Designing a minibinder against Salmonella enterica profilin

A methionine in a strand of Salmonella enterica profilin is the distinctive residue of this site: the starting minibinder meets both its backbone and its side chain. The binder lays its first strand alongside that stretch and rests its second helix on a neighbouring, mostly hydrophobic surface. All structures and binding outcomes here come from computation, not from measurement.

Target sequence: MQHVDIRSQIITGAWEIDSDMKFCELHGDVAEVFNDATKSFVGVKYSPVLYVGKQVVSGCNYMFVCKQILSTEHKDTHVVKMVVYKPVAGKAEILSVEQLL

Starting binder: DKRVYKVKIRMRVKRRLVPKLRRILASFAGEDVTFDLDVKYDPDDDDIVEVEITIEAVFSDSGDAAKLKLAVIIVRFVVKIIEEFKND

The two are predicted to dock like this:
């Protein structure tokens, strides 16, 4: 089912690293993108740690480090790198989650 | 032909953890990457301080390669912070 536009997956622009980051805080539009992509899941909660940067495509890709907290018996918690795609119009969606810790 | 990249990360940390943070920063410092720590004490709060970590990286790469190297450094640093502070 996942026939994604190659242009939105194969990024044609450079990553622009945020020059002034706040640990465990997201600002303005970035917070809205993260919340839009992550709030509707059942069984997992994502808690933001750092917004790293963005990449302009047809829309934008956003790179985060966040905590992934599973609703398992032991509340398994991972640190992940997450990329979120926000199209010009429409809902933000998670493109990748890579476990770091 | 080296280029300089600078990123700032701001954190609020318990004052007692500042020495630990300095040790972590020292462990990440290298020939191509330096870390600087500025601590801003709040006269009204003896428990929490705001720190500003400046990461300065010098690479011969440019464009996308340099940005990816910088992202890796930032991500590894943040993972280390989470790991070292998880019981604090």
């Amino acid at each position: 089912m996942q026939h994604v536009d190659i242009r939105s997956q194969i990024i044609t622009g450079a990553w622009e690293i945020d020059s002034d980051m706040k640990f465990c805080e997201l600002h303005g539009d970035v917070a809205e993108v993260f919340n839009d992509a992550t709030k509707s899941f059942v069984g997992v909660k994502y808690s933001p740690v750092l917004y790293v940067g963005k990449q302009v495509v047809s829309g934008c890709n956003y790179m985060f480090v966040c905590k992934q907290i599973l609703s398992t018996e032991h509340k398994d918690t991972h640190v992940v790198k997450m990329v979120v795609y926000k199209p010009v119009a429409g809902k933000a969606e998670i493109l990748s989650v890579e476990q770091l810790l | 032909d080296k280029r300089v990249y600078k990123v700032k990360i701001r954190m609020r940390v318990k004052r007692r953890l500042v020495p630990k943070l300095r040790r972590i920063l020292a462990s990440f410092a290298g020939e191509d990457v330096t870390f600087d720590l500025d601590v801003k004490y709040d006269p009204d709060d003896d428990d929490i301080v705001e720190v500003e970590i400046t990461i300065e990286a010098v690479f011969s790469d440019s464009g996308d390669a340099a940005k990816l190297k910088l992202a890796v450094i930032i991500v590894r640093f943040v993972v280390k912070i989470i790991e070292e502070f998880k019981n604090d």

That methionine is target M21. Binder K8 and R10 make backbone hydrogen bonds to target S19, M21 and F23, while the helix reaches from target A14 across to L101. Every replacement below is in the binder, and each mutant is compared with the parent, meaning the best design up to that point.

1. R10M. Besides its backbone bonds, R10 in the first strand forms a salt bridge with target D20 and lies against the like-charged target K22. The mutant is predicted to bind more weakly. Methionine keeps the backbone bonds and the K22 contact, and binder V78 now meets target L50, but the salt bridge is gone. Having a partner for D20 apparently matters more than relieving the repulsion from K22.

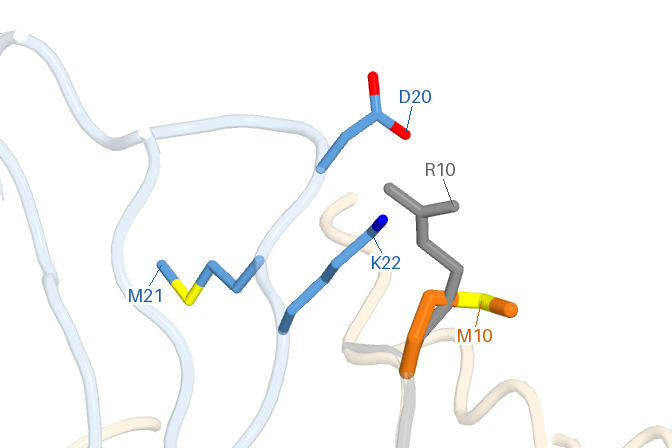
R10M beside target D20, M21 and K22, with the old side chain gray, the new one orange and the target's residues blue. These views use one predicted model apiece and draw its polar contacts as dashes; the text counts only contacts that most of the models share.

2. R10W + L70K. R10 pairs with target D20, and L70, in the second helix, rests against target I17. The result is a large predicted loss, with no reliable placement of the binder. Tryptophan gives up the salt bridge and lysine brings a charge to a hydrophobic contact, so either could be responsible.

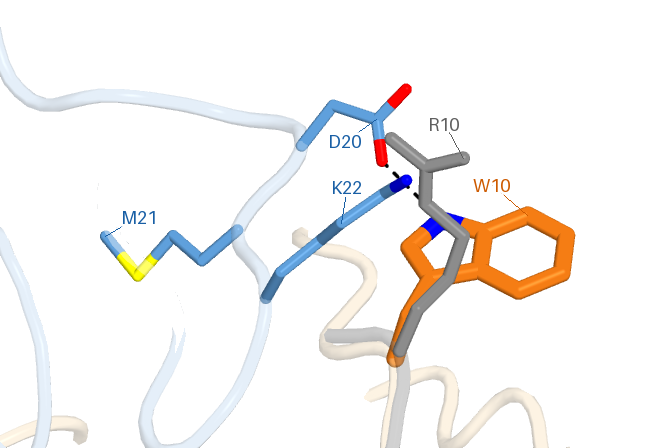
R10W with target D20, M21 and K22.

3. R10Y. The arginine that bridges to target D20 is replaced again. Predicted binding is about the same, and the parent stays. Tyrosine hydrogen-bonds to D20, lies against both D20 and target K22, and preserves the backbone pairing. Its hydroxyl probably supplies what methionine cannot, suggesting that a neutral hydrogen-bond donor can stand in for the charge.

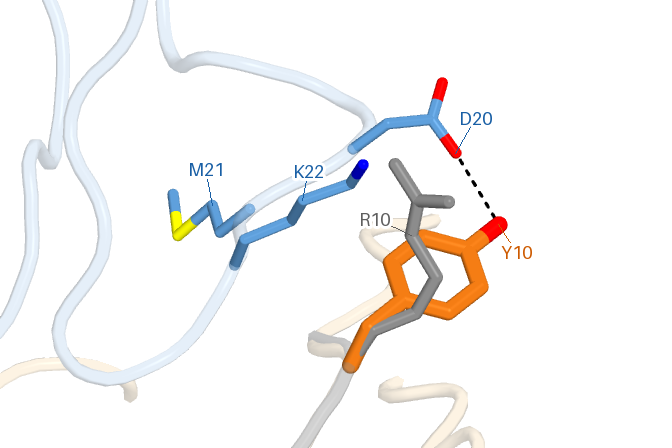
R10Y with target D20, M21 and K22.

4. I9A + D64E. I9 sits against target M21 from the strand, and D64 touches target A14 from the second helix. Together these are expected to hurt badly, and the complex cannot be modelled with confidence. Alanine removes most of a hydrophobic side chain next to M21, which looks like the harsher change, but the longer acid at 64 is not tested separately.

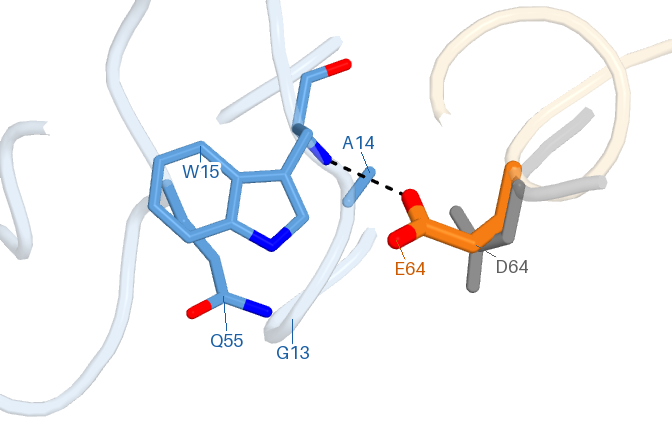
D64E with target G13, A14, W15 and Q55.

5. A71R + V75K. Both positions are in the second helix, where A71 grazes target I17, V52 and M63, and V75 contacts target V65 and L100. The mutant is predicted to bind far more weakly and has no dependable docked structure. Two long, charged side chains on a nonpolar face would be hard both to fit and to keep hydrated, though their separate costs are unknown.

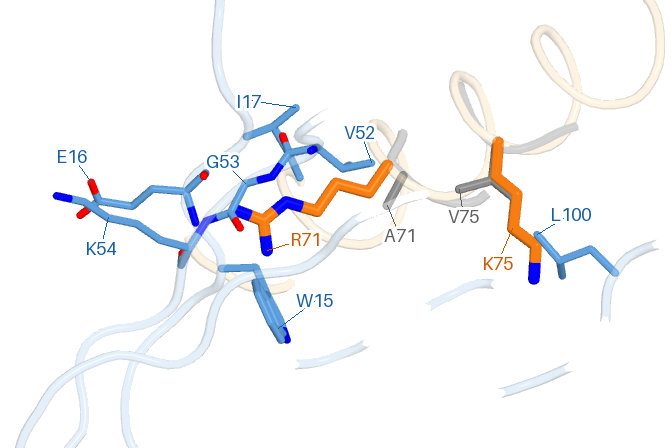
A71R + V75K overlaid on the parent's pose, with target W15, I17, V52 and L100.

6. V75R. This changes only the valine that meets target V65 and L100. A large predicted loss follows, and the binder's position becomes uncertain. One replacement here is therefore enough to upset the model, probably because this hydrophobic patch is a poor place to bury a bulky, charged group.

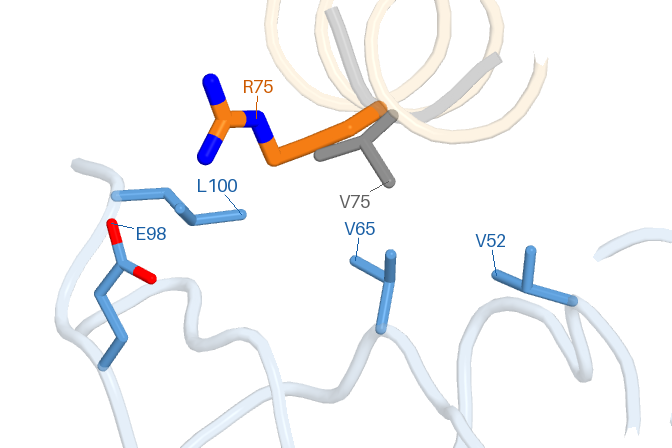
V75R with target V52, V65, E98 and L100.

7. K67M. Binder K67 lies along target W15 and I17. Replacing it is expected to hurt severely, and no trustworthy complex emerges. Those contacts do not explain the result, since methionine should suit such neighbours. The lysine's charge may be the missing piece, as the acidic target E16 is close by.

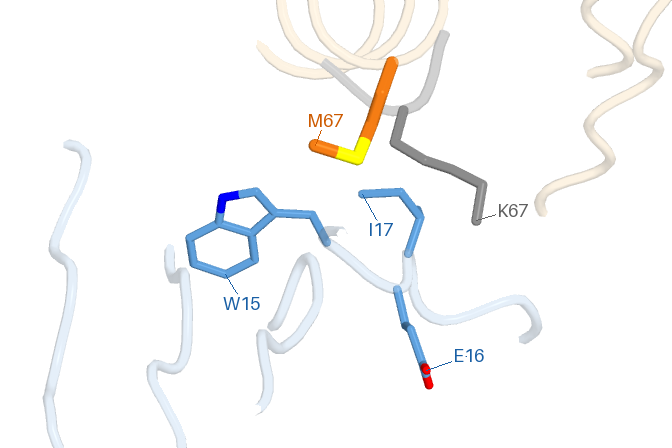
K67M overlaid on the parent's pose, with target W15, E16 and I17.

8. I81V + I82K. Late in the second helix, I81 touches target F23, and I82 touches target V49 and V79. Predicted binding is far weaker, with no convincing arrangement of the two chains. Lysine against two valines seems a worse match than a shortened isoleucine, but the pair does not establish which does the damage.

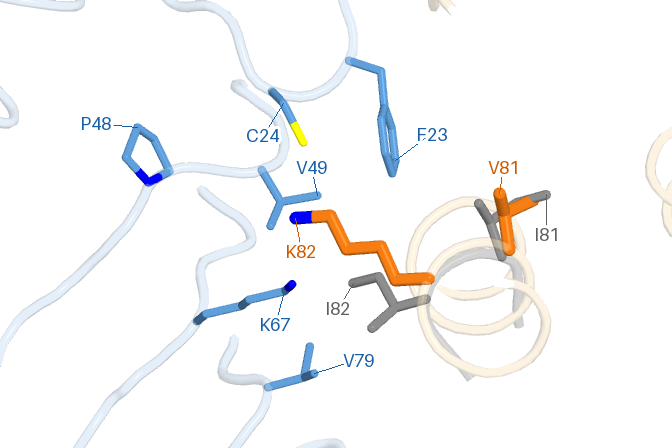
I81V + I82K overlaid on the parent's pose, with target F23, V49, K67 and V79.

9. I9T + L68M. I9 contacts target M21, while helix residue L68 only brushes target W15. This mutant shows a large predicted loss and cannot be placed reliably. Threonine keeps the branching that suits a strand but is smaller and more polar. As with alanine, thinner hydrophobic cover for M21 is a plausible cause, although both tests include a second replacement.

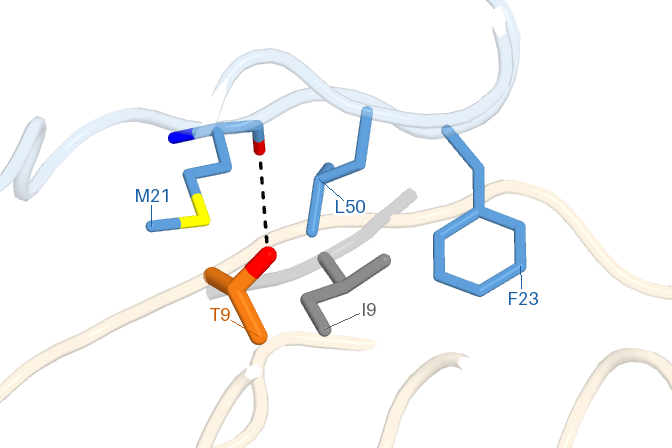
I9T with target M21, F23 and L50.

10. D64P + E83D. These lie toward opposite ends of the second helix, D64 against target A14 and E83 against target L101. The mutant is predicted to bind more tightly and becomes the parent, carrying both replacements forward. P64 and D83 touch the same target residues as before, so the contacts do not account for the gain. Proline might steady the start of the helix, but neither replacement can be credited alone.

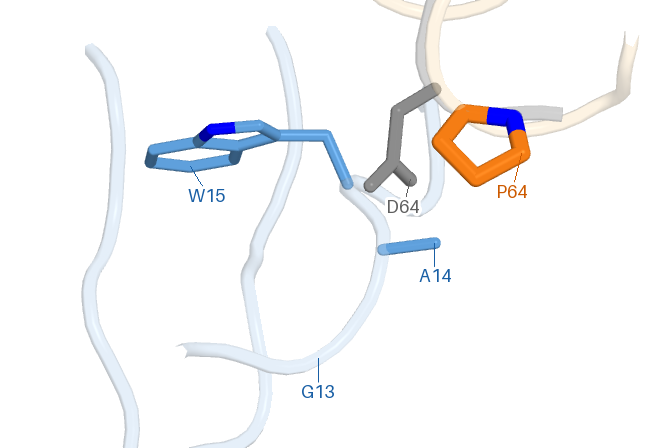
D64P with target G13, A14 and W15.

11. L70G. In the new parent, L70 still leans on target I17. The replacement is expected to hurt a great deal. Glycine makes no lasting contact, and binder K67 also loses I17, while binder V7 picks up target S19 and R10 moves against target K22. Beyond removing the side chain, glycine may loosen the helix and disturb how its neighbours are presented.

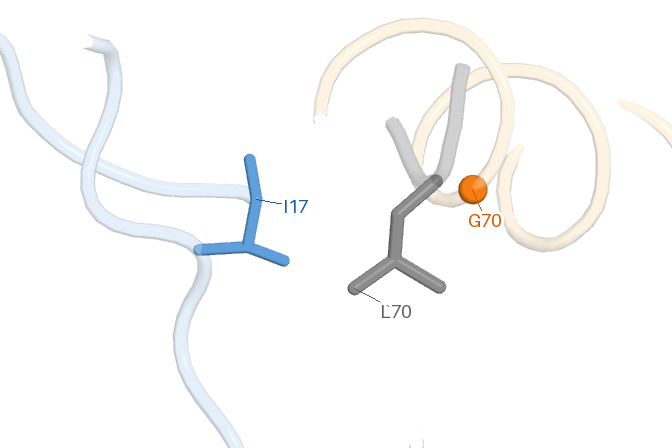
L70G with target I17.

12. V7A + R10E. In the strand, V7 touches target M21 and R10 bridges to target D20. The predicted loss is large. A7 only skims target I17 and M21, and binder K8 loses its backbone bond to target S19. E10 keeps its own backbone bonds and meets target K22, but has no salt bridge to D20. An acid beside D20 and reduced cover for M21 could both contribute.

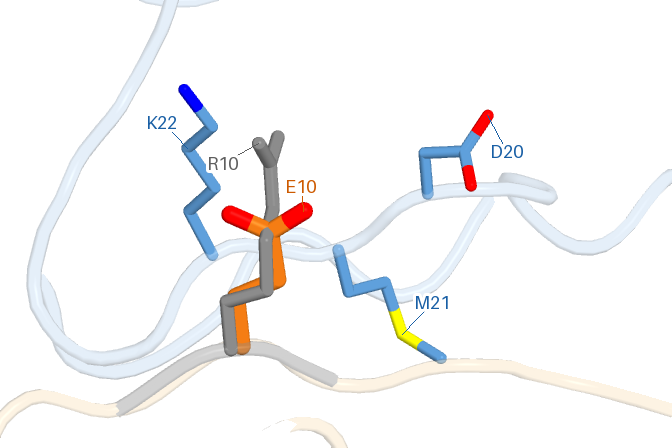
R10E with target D20, M21 and K22.

13. V7N + V78W. V7 rests on target M21, and helix residue V78 sits just within reach of target F23, V49, L50 and V65. The mutant is predicted to bind much more weakly, and its docking is unresolved. Asparagine is a polar substitute at a hydrophobic contact, and tryptophan may overfill the space around 78. Either or both could explain it.

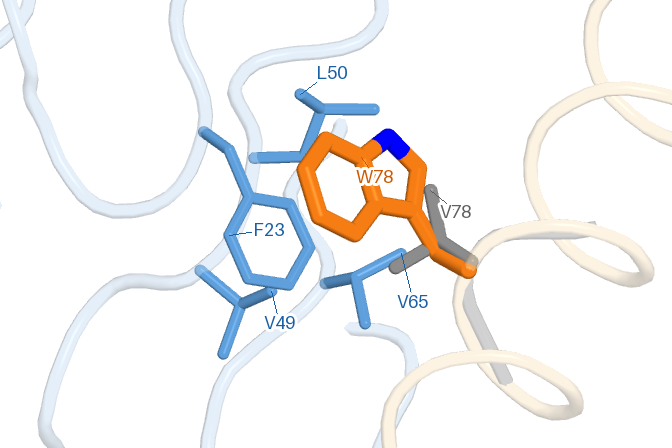
V78W overlaid on the parent's pose, with target F23, V49, L50 and V65.

14. V7A. Here the valine against target M21 is shortened by itself. This is expected to hurt, though less than V7A + R10E does. Alanine makes only glancing contact with target S19 and M21, and new contacts from binder I9 to target L50 and from R10 to target K22 do not compensate. M21 seems to need the larger side chain, and the comparison implies that R10E adds a cost of its own.

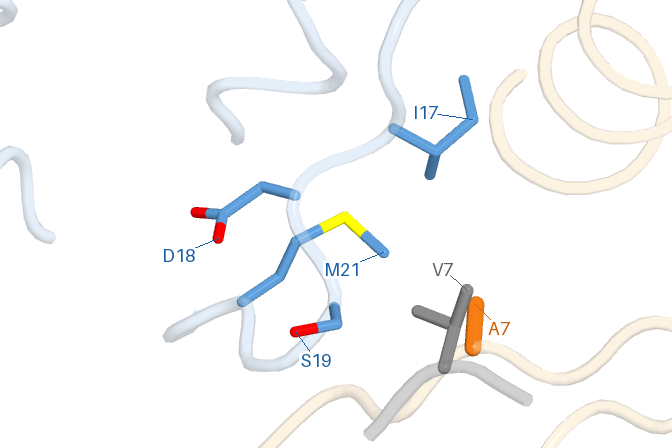
V7A with target I17, D18, S19 and M21.

15. V75S + I81L. In this parent, V75 contacts target V65, and I81 is only marginally in touch with target F23. There is a large predicted loss, with no well-defined complex. Serine offers less nonpolar surface than valine, which fits the poor showing of charged residues at 75, but an effect of leucine at 81 cannot be excluded.

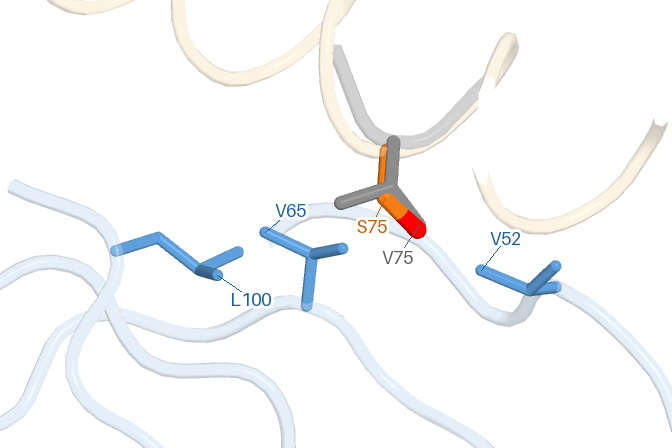
V75S with target V52, V65 and L100.

16. V75I. The valine facing target V65 grows by one carbon. The outcome is a predicted gain, and this mutant becomes the parent. I75 keeps V65 and also reaches target V52, K81 and L100. It probably fills space that valine leaves open, while remaining hydrophobic in a way that lysine, arginine and serine are not.

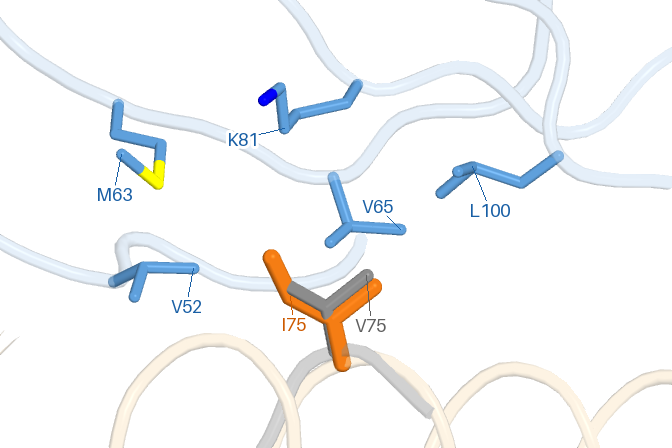
V75I with target V52, M63, V65, K81 and L100.

17. A26K + L70M. A26, in the first helix, has no persistent target contact, whereas L70 touches target I17. Predicted binding is essentially unchanged, and neither replacement is kept. Neither new residue holds a contact, and binder K67 loses target W15 and I17. Unless A26K masks a cost, these contacts look dispensable, so the penalty for L70G may owe more to glycine's effect on the helix.

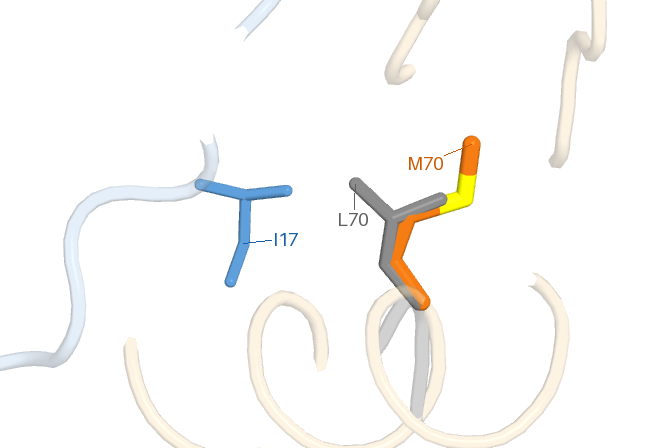
L70M with target I17.

18. R10Y + D47N. R10 bridges to target D20, and D47 sits in a binder loop with no regular contact. The pair makes no appreciable difference to predicted binding, so the parent stands. Y10 hydrogen-bonds to D20 and lies against it and target K22, while N47 stays out of the interface. The hydroxyl again seems to make up for the salt bridge.

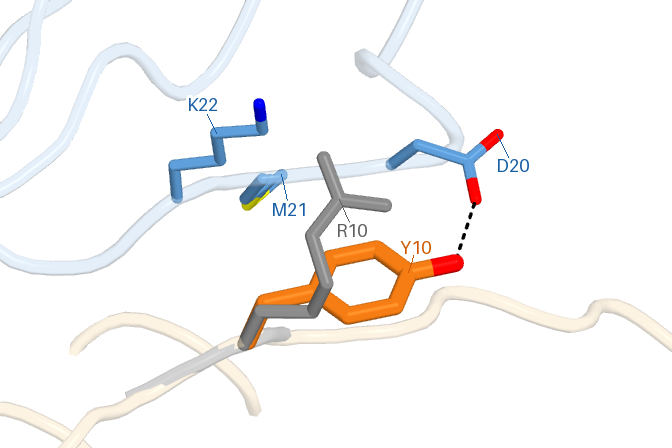
R10Y with target D20, M21 and K22.

19. R10Y. The arginine paired with target D20 is now the only residue changed. The mutant is predicted to bind about as well as the parent, which keeps R10. Tyrosine makes the same contacts with target D20 and K22 and retains the backbone bonds. Its equivalence to arginine thus appears to hold with or without the helix replacements.

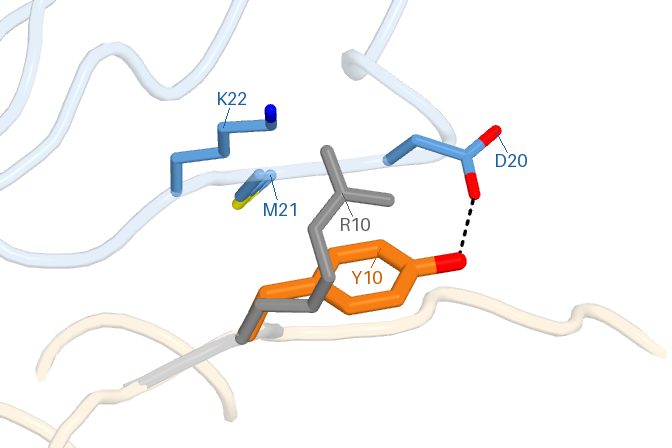
R10Y with target D20, M21 and K22.

The best design overall is mutant 16, which carries D64P + V75I + E83D and is predicted to bind far more tightly than the start. Its interface is modelled with confidence and includes a salt bridge from binder K67 to target E16, as well as contact between binder L68 and target W15.

Final binder: DKRVYKVKIRMRVKRRLVPKLRRILASFAGEDVTFDLDVKYDPDDDDIVEVEITIEAVFSDSGPAAKLKLAVIIIRFVVKIIDEFKND

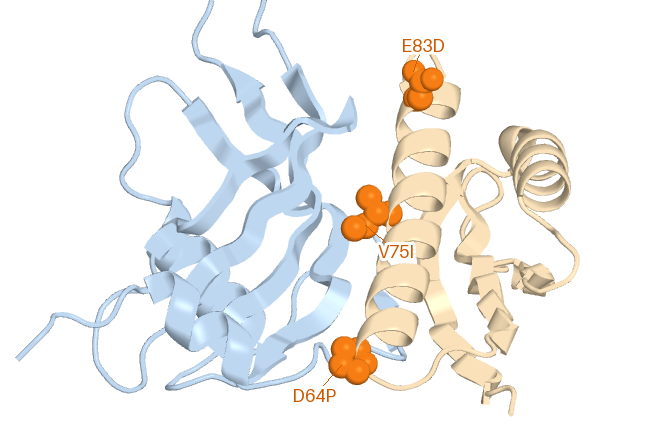
The final complex, with the target pale blue, the binder pale orange and the side chains that differ from the start as orange spheres.

For this target, the predictions favor a binder strand that pairs with the backbone of target S19, M21 and F23, with hydrophobic side chains at binder 7 and 9 covering M21. Valine beats alanine at 7, while the case for isoleucine at 9 rests on paired replacements. Binder 10 does best with a hydrogen-bond donor for target D20: arginine and tyrosine serve about equally, whereas methionine and glutamate are disfavored.

On the helix, the predictions favor isoleucine at binder 75, facing target V52, V65 and L100, and lysine at binder 67, near target E16. Binder I74, V79 and I82 complete the hydrophobic face, although none is tested alone, and P64 and D83 are supported only as a pair. The predictions argue against glycine at 70 and charge at 75, and, less firmly, against charge at 71 or 82 and a bulky ring at 78.